The target is fatty acid binding protein 6 from Acanthomorphata.

Target sequence: MAFTGKYELESQENYEEFLEAIGLLKAKTDHKVVTEVVQDGNNFTWTQTIPNWTWSNSFTVGQECELATMTGAKFTAPVTMEGDKISIQFPQYHFTAEILEDKLVMNCITPGEKGVTLKRVSKRI

Starting minibinder: SRAMRRMVRSMVEFAKRNVEELVNEGLEEEAEYFLGEFAMDLGMAAPRREARRAFREVEDFFLEVKSR

Backbone model:
Amino acid sequence: MAFTGKYELESQENYEEFLEAIGLLKAKTDHKVVTEVVQDGNNFTWTQTIPNWTWSNSFTVGQECELATMTGAKFTAPVTMEGDKISIQFPQYHFTAEILEDKLVMNCITPGEKGVTLKRVSKRI
Amino acid sequence: SRAMRRMVRSMVEFAKRNVEELVNEGLEEEAEYFLGEFAMDLGMAAPRREARRAFREVEDFFLEVKSR
């Protein structure tokens, strides 16, 4: 329930640096991103929308979950809750999501002492 | 792994079709937005080397389609 809501990206930090850290060179950074979350206990439906594209995942915190890429390709990962933070480890980065001051705060963290953190802050709408 | 490579191949094939469709509909800016999020998607699904190779293939295709 704490996560349930609709959020629009209002700021991000290190987007270009993060993409470079995972081996990619350039991406457009000025697009609208909307995230809609429906939470029922440990069950989540997480939907992201950009101009002309939307994709969704349903998962249960505390389990190995089947997740889908924006292209629909499937893989599995354990989804955990650490305090009030959702955590998922991906091949190239660690993902966390939490609610801070009524905003959805997502971090994507590459490993190592020289790791890069992409931070996305989305306001409730 | 073989499963990961198969998944990445399917992601690339899908992404190429999608950017081509968007460009053909006059939605080049939207294709660029898709590519930005697709890059995140590859980092979610694959190690750095495979993700970089996959992204470059899609980006090269996008640039070729734009030039038609």
């Amino acid at each position: 329930m704490a996560f349930t809501g609709k959020y629009e990206l209002e700021s991000q930090e290190n987007y270009e640096e993060f993409l470079e850290a995972i081996g990619l060179l350039k991406a457009k950074t000025d697009h609208k991103v909307v995230t809609e979350v429906v939470q029922d206990g440990n069950n989540f439906t997480w939907t992201q929308t950009i101009p002309n594209w939307t994709w969704s995942n349903s998962f249960t915190v505390g389990q190995e979950c089947e997740l889908a890429t924006m292209t629909g390709a499937k893989f599995t990962a354990p989804v955990t809750m650490e305090g009030d933070k959702i955590s998922i480890q991906f091949p190239q980065y660690h993902f966390t999501a939490e609610i801070l001051e009524d905003k959805l705060v997502m971090n994507c963290i590459t490993p190592g002492e020289k790791g890069v953190t992409l931070k996305r802050v989305s306001k409730r709408i | 792994s073989r499963a990961m490579r198969r998944m990445v191949r399917s992601m690339v094939e899908f992404a190429k079709r999608n950017v081509e469709e968007l460009v053909n509909e006059g939605l080049e800016e939207e294709a660029e937005y898709f590519l930005g999020e697709f890059a995140m998607d590859l980092g979610m699904a694959a190690p750095r080397r495979e993700a970089r190779r996959a992204f470059r293939e899609v980006e090269d295709f996008f640039l070729e389609v734009k030039s038609r």

Every structure and binding outcome here is a computational prediction, and none has been measured in an assay.

## Design 1: M11Y

M11Y makes the modelled interaction far weaker than in the starting design. In helix 1, the methionine lies against target T69 and A73. Tyrosine keeps T69 but trades A73 for T71, while binder M7 loses target F75 and binder F38 loses target T71. The rigid ring may be displacing its neighbors, and M11 stays.

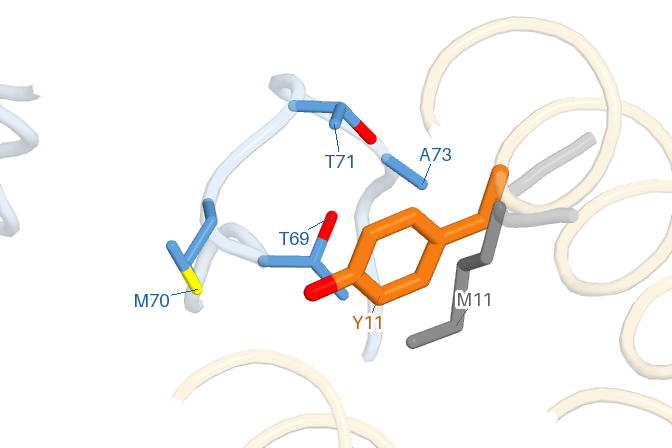
M11Y beside target T69, M70, T71 and A73, with the old side chain in gray, the new one in orange and target residues in blue. Only one of the repeated predictions is pictured each time, with dashes for its possible hydrogen bonds; a bond that most other predictions lack is treated as absent in the text.

## Design 2: F34L

With F34L, computed binding goes down, so the start remains the best design so far. Both side chains reach from helix 2 to target W53 and M70, although binder M7 again loses target F75. An aromatic ring plausibly covers this hydrophobic patch more fully than leucine can.

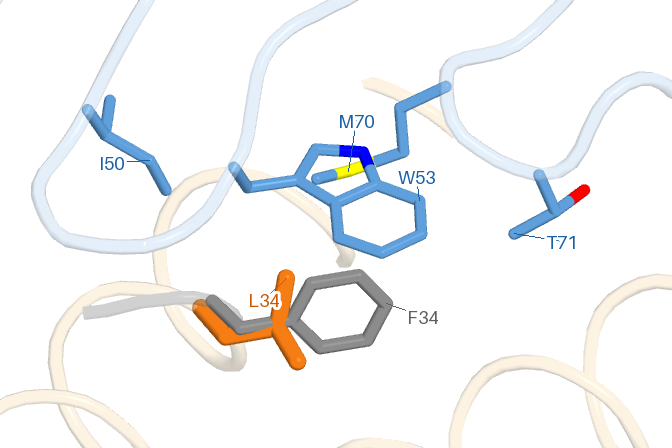
F34L with target I50, W53, M70 and T71.

## Design 3: R52T

R52T is predicted to be harmless, but brings no clear gain and is not kept. The arginine in helix 3 rests against target G23, whereas threonine hydrogen-bonds to that residue's backbone. One modest interaction appears to substitute for another.

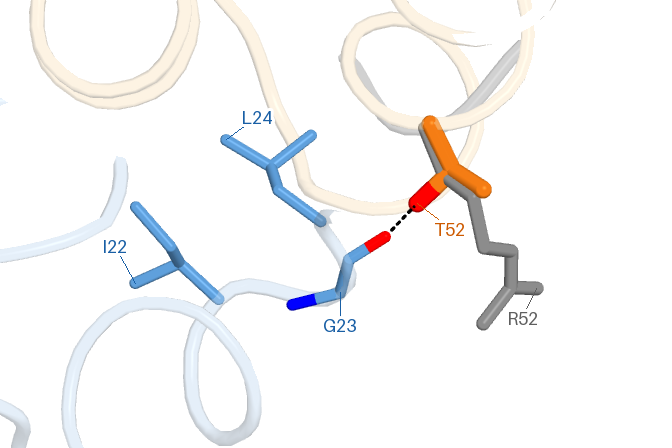
R52T near target I22, G23 and L24.

## Design 4: F14V

F14V gives a better predicted binder and becomes the best design so far. The phenylalanine in helix 1 touches target W53 and T71, and valine keeps only T71. Binder L22 gains target N52, but it also does so in designs 1 and 2, so that alone is no explanation. Perhaps the smaller side chain lets the helix settle more comfortably.

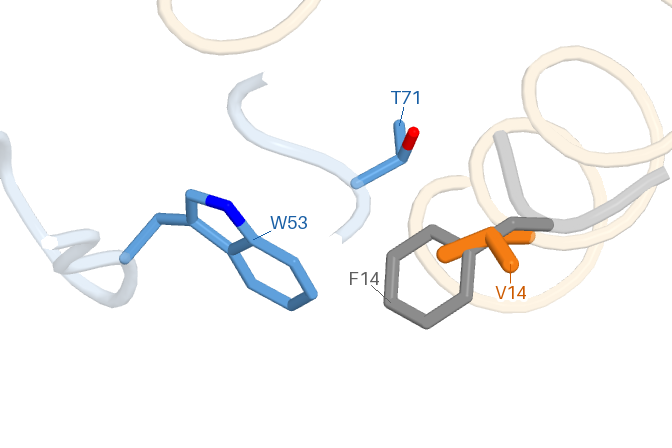
F14V alongside target W53 and T71.

## Design 5: L42T + P47M

Adding L42T + P47M sends computed binding sharply down, and both are dropped. In helix 2, L42 only grazes target Q92, and threonine grazes L24 and Q92. In the following binder loop, methionine turns proline's faint contacts with target P91 and Q92 into a firmer one with P91. These changes hardly explain the loss. The cost may be internal, since threonine favors helices less than leucine does and proline stiffens a loop.

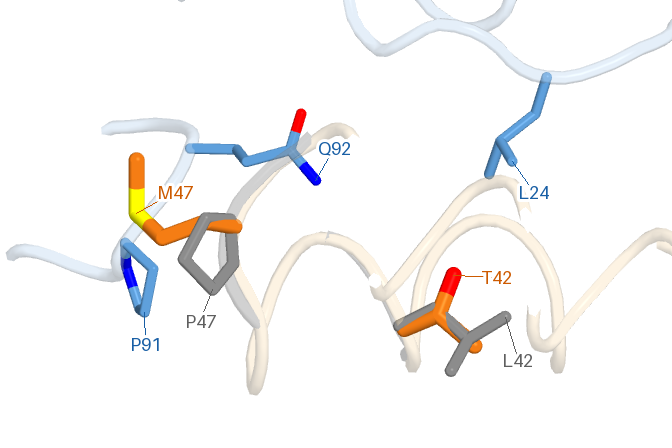
L42T + P47M with target L24, P91 and Q92.

## Design 6: Y33S + R56N

Y33S + R56N leaves the modelled interaction about where it was, and neither is retained. The helix 2 tyrosine spans target K28, H31 and P51, while serine reaches only H31. Position 56 in helix 3 has no lasting target contact either way, and binder V14 picks up target W53. The tyrosine's extra reach seems dispensable in this combination.

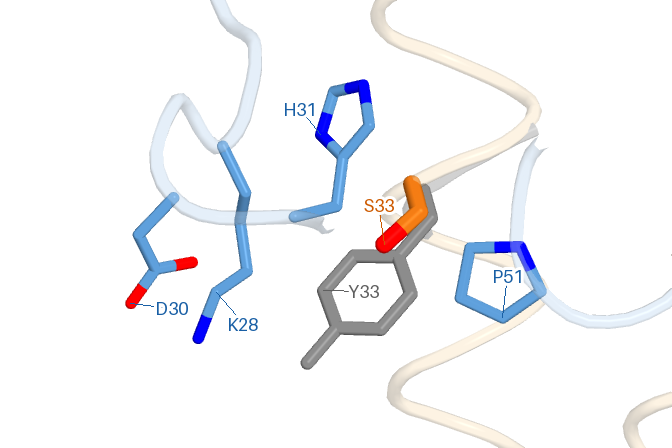
Y33S among target K28, D30, H31 and P51.

## Design 7: A39Y + M44T

The helix 2 pair A39Y + M44T is predicted to be harmful and is set aside. Tyrosine keeps alanine's contact with target L24, adds I22 and G23, and hydrogen-bonds to the I22 backbone. Threonine holds target F90 and Y93 but gives up methionine's T69 and F75. Binder G36 also loses its backbone hydrogen bond to target Y15. Underfilling the aromatic cluster is a plausible cause, though the bulky tyrosine could contribute.

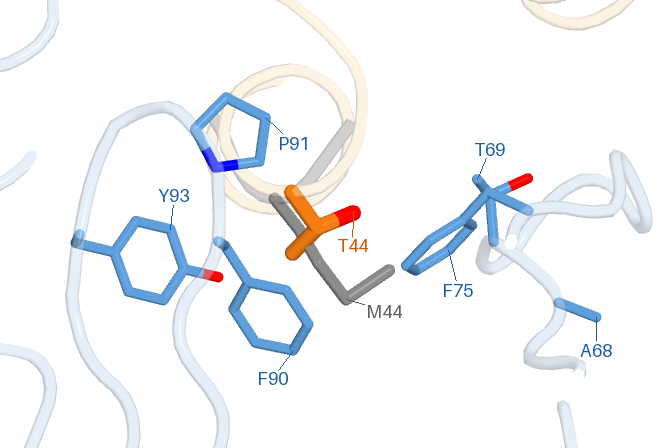
M44T with target T69, F75, F90, Y93 and their neighbors.

## Design 8: F34L + F55A

F34L + F55A yields a poorer predicted binder than the best design so far, so both phenylalanines stay. Leucine still meets target W53 and M70, and alanine in helix 3 still meets target L24. Smaller side chains probably bury less surface against the same partners. Since F34L is already unfavorable in design 2, this says little about F55A itself.

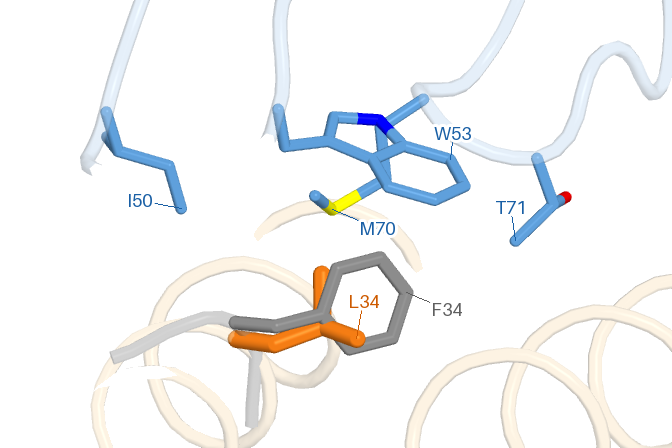
F34L facing target I50, W53, M70 and T71.

## Design 9: M11L + R48T

The modelled interaction gets much weaker with M11L + R48T, and the pair is discarded. Leucine adds target T71 and A73 to the existing T69 contact. In helix 3, threonine exchanges arginine's contacts with target I22 and G23 for a hydrogen bond to Q92. Binder M7, E30 and E37 lose target F75, P51 and W55, respectively. The loss at M7 echoes design 1, suggesting that flexible methionine fits position 11 best, but R48T may share the blame.

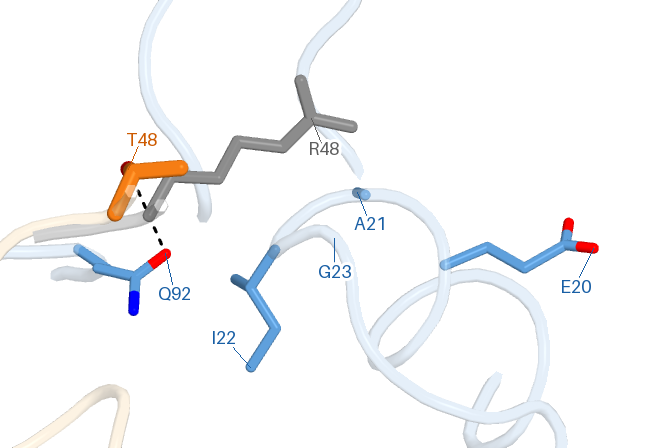
R48T with target E20, A21, I22, G23 and Q92.

## Design 10: F38I + E59D

Computed binding falls with F38I + E59D, so neither carries forward. Position 38 in helix 2 switches from target T71 to M70, and binder E30 loses target P51. Position 59 in helix 3 makes no consistent target contact before or after, which makes the missing ring the likelier cause.

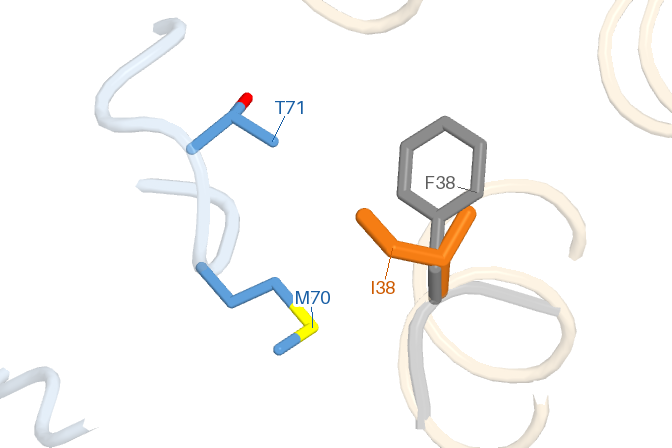
F38I next to target M70 and T71.

## Design 11: V14L + Y33H

V14L + Y33H weakens the modelled interaction and is not kept. Leucine touches target T71 just as valine does, while histidine retains target H31 but loses K28 and P51. Serine sheds the same contacts in design 6 without a net penalty, so extra bulk at position 14 is a reasonable suspect. That would agree with design 4, although neither replacement is isolated here.

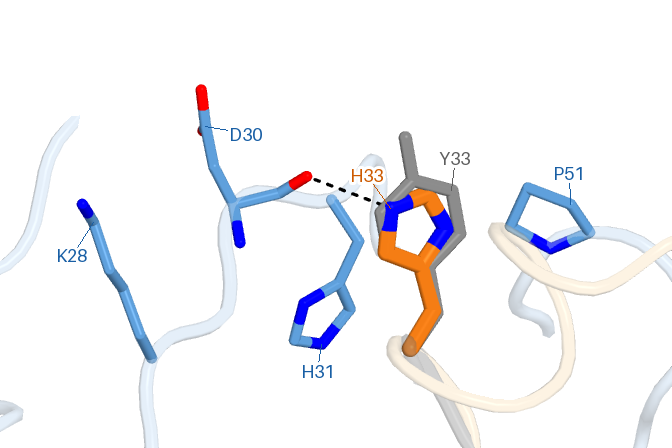
Y33H beside target K28, D30, H31 and P51.

## Design 12: E59D

On its own, E59D leaves computed binding essentially unchanged. Glutamate has no stable target partner, and aspartate merely brushes target K26. This supports F38I as the source of the loss in design 10. The best design so far still carries only F14V.

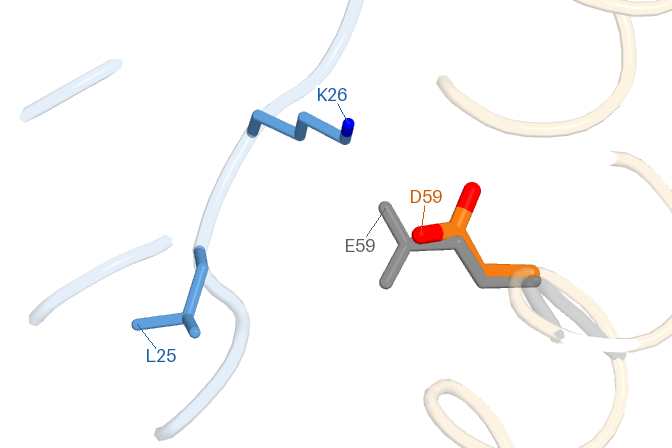
E59D near target L25 and K26.

## Design 13: N18H + M40I

N18H + M40I is predicted to be helpful, and both join F14V. In helix 1, histidine keeps the contact with target W53 and adds a hydrogen bond to the N52 backbone. In helix 2, isoleucine preserves the contacts with target Y15 and L118 and the backbone hydrogen bond to Y93, and also reaches F18. Nearby, binder V14 gains target W53 and binder F34 gains target I50. The benefit could come from the new polar bond, snugger hydrophobic packing or both.

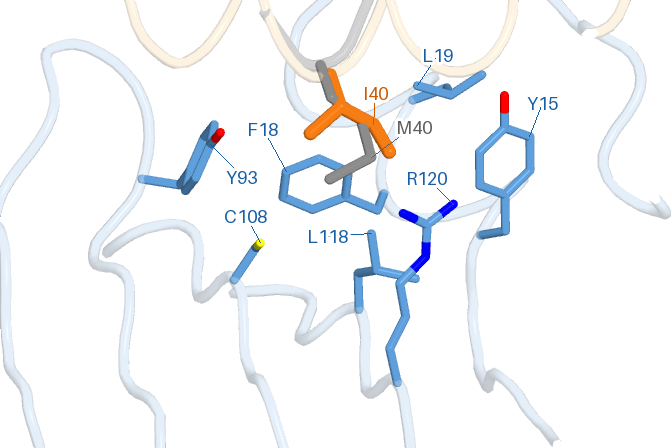
M40I with target residues including Y15, F18, Y93 and L118.

## Design 14: L22V + R48L

With L22V + R48L, the design is a poorer predicted binder, and both replacements are left behind. Shortening L22 in helix 1 removes its contact with target N52, and binder H18 loses its hydrogen bond there too. Leucine at 48 keeps target I22 but swaps G23 for Q92. Either a looser hold on N52 or the loss of arginine could be responsible.

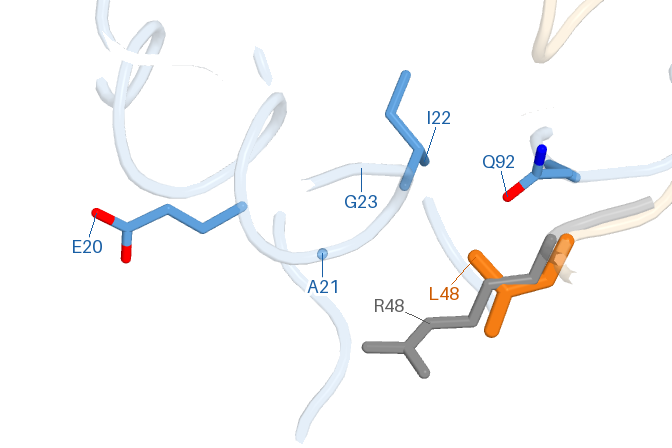
R48L alongside target E20, A21, I22, G23 and Q92.

## Design 15: E30D + G43L

Computed binding goes up with E30D + G43L, making this the best design so far. Early in helix 2, glutamate only skims target P51 and N52, whereas the shorter aspartate sits against P51 and hydrogen-bonds to N52. At the other end, glycine's backbone hydrogen bond with target Q92 gives way to leucine contacts with F18, L19 and I22.

There are costs, as binder G36 and I40 lose target Y15 and binder M44 loses target T69. Covering the hydrophobic face of a target helix may outweigh them, and leucine also favors helices more than glycine does. Still, the credit belongs to the pair.

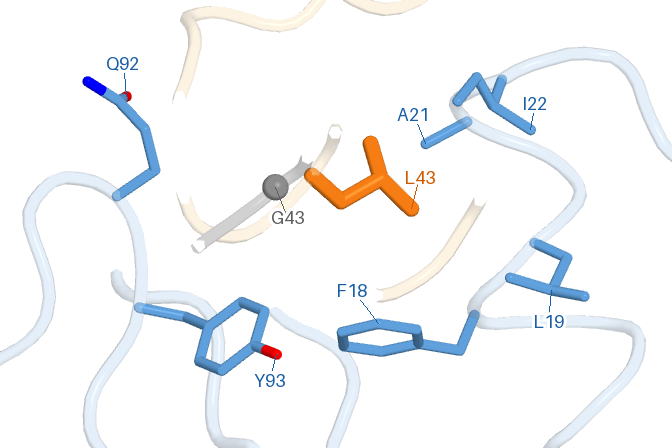
G43L with target F18, L19, A21, I22, Q92 and Y93.

## Design 16: D41S + P47I

D41S + P47I makes no clear difference to the modelled interaction and is not adopted. In helix 2, serine still touches target M70 but lacks aspartate's hydrogen bond to its backbone and the contact with T69. In the loop, isoleucine meets target Q92 more lightly than proline does. Binder M44 regains target T69, which may offset these losses.

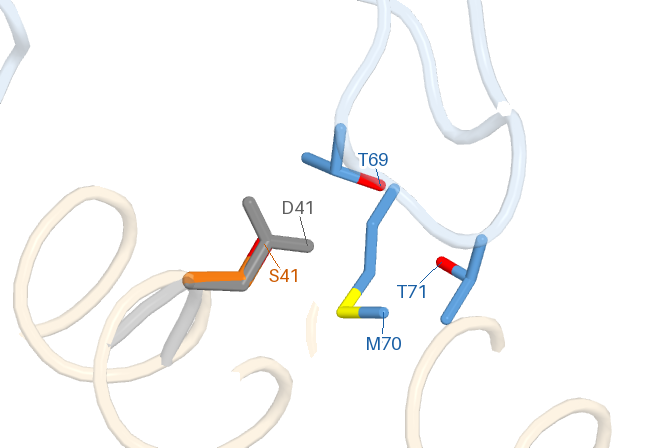
D41S beside target T69, M70 and T71.

## The final design and what the target favors

The best design overall is design 15, carrying F14V + N18H + E30D + M40I + G43L. It is a far better predicted binder than the start, and its interface is modelled with confidence.

Final sequence: SRAMRRMVRSMVEVAKRHVEELVNEGLEEDAEYFLGEFAIDLLMAAPRREARRAFREVEDFFLEVKSR

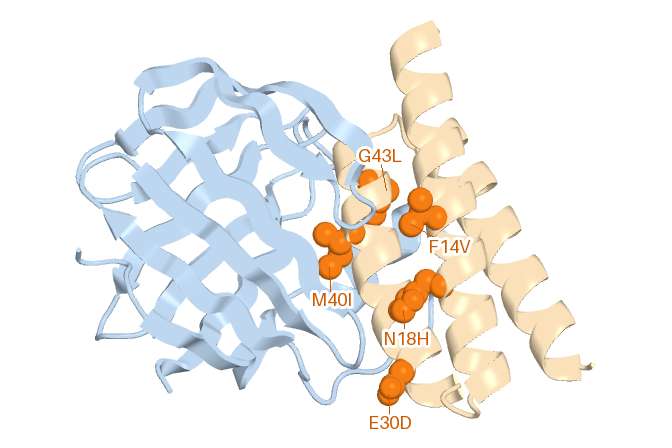
The final complex, with the target in pale blue, the binder in pale orange and side chains that differ from the start as orange spheres.

The predictions favor a largely hydrophobic helix 2 as the center of the interface. They prefer phenylalanine at 34, against target I50, W53 and M70, and probably at 38, against M70 and T71. Paired replacements support aliphatic side chains at 40, by target L118, and at 43, by target F18, L19 and I22, plus a long methionine at 44 among target F75, F90 and Y93. Binder E37 forms a salt bridge with target R120, though its importance is untested.

On helix 1, the models favor flexible methionine at 11 and compact valine at 14. Around target N52, the preferred arrangement has hydrogen bonds from binder H18 and D30, with binder L22 alongside.

The predictions argue against tyrosine at 11, bulk at 14 and removing the rings at 34 or 38. On evidence from pairs alone, they also discourage replacing binder R48, or L42 and P47 together. Binder positions 52 and 59 tolerate the replacements tried, and 33, 41 and 56 do so in particular combinations.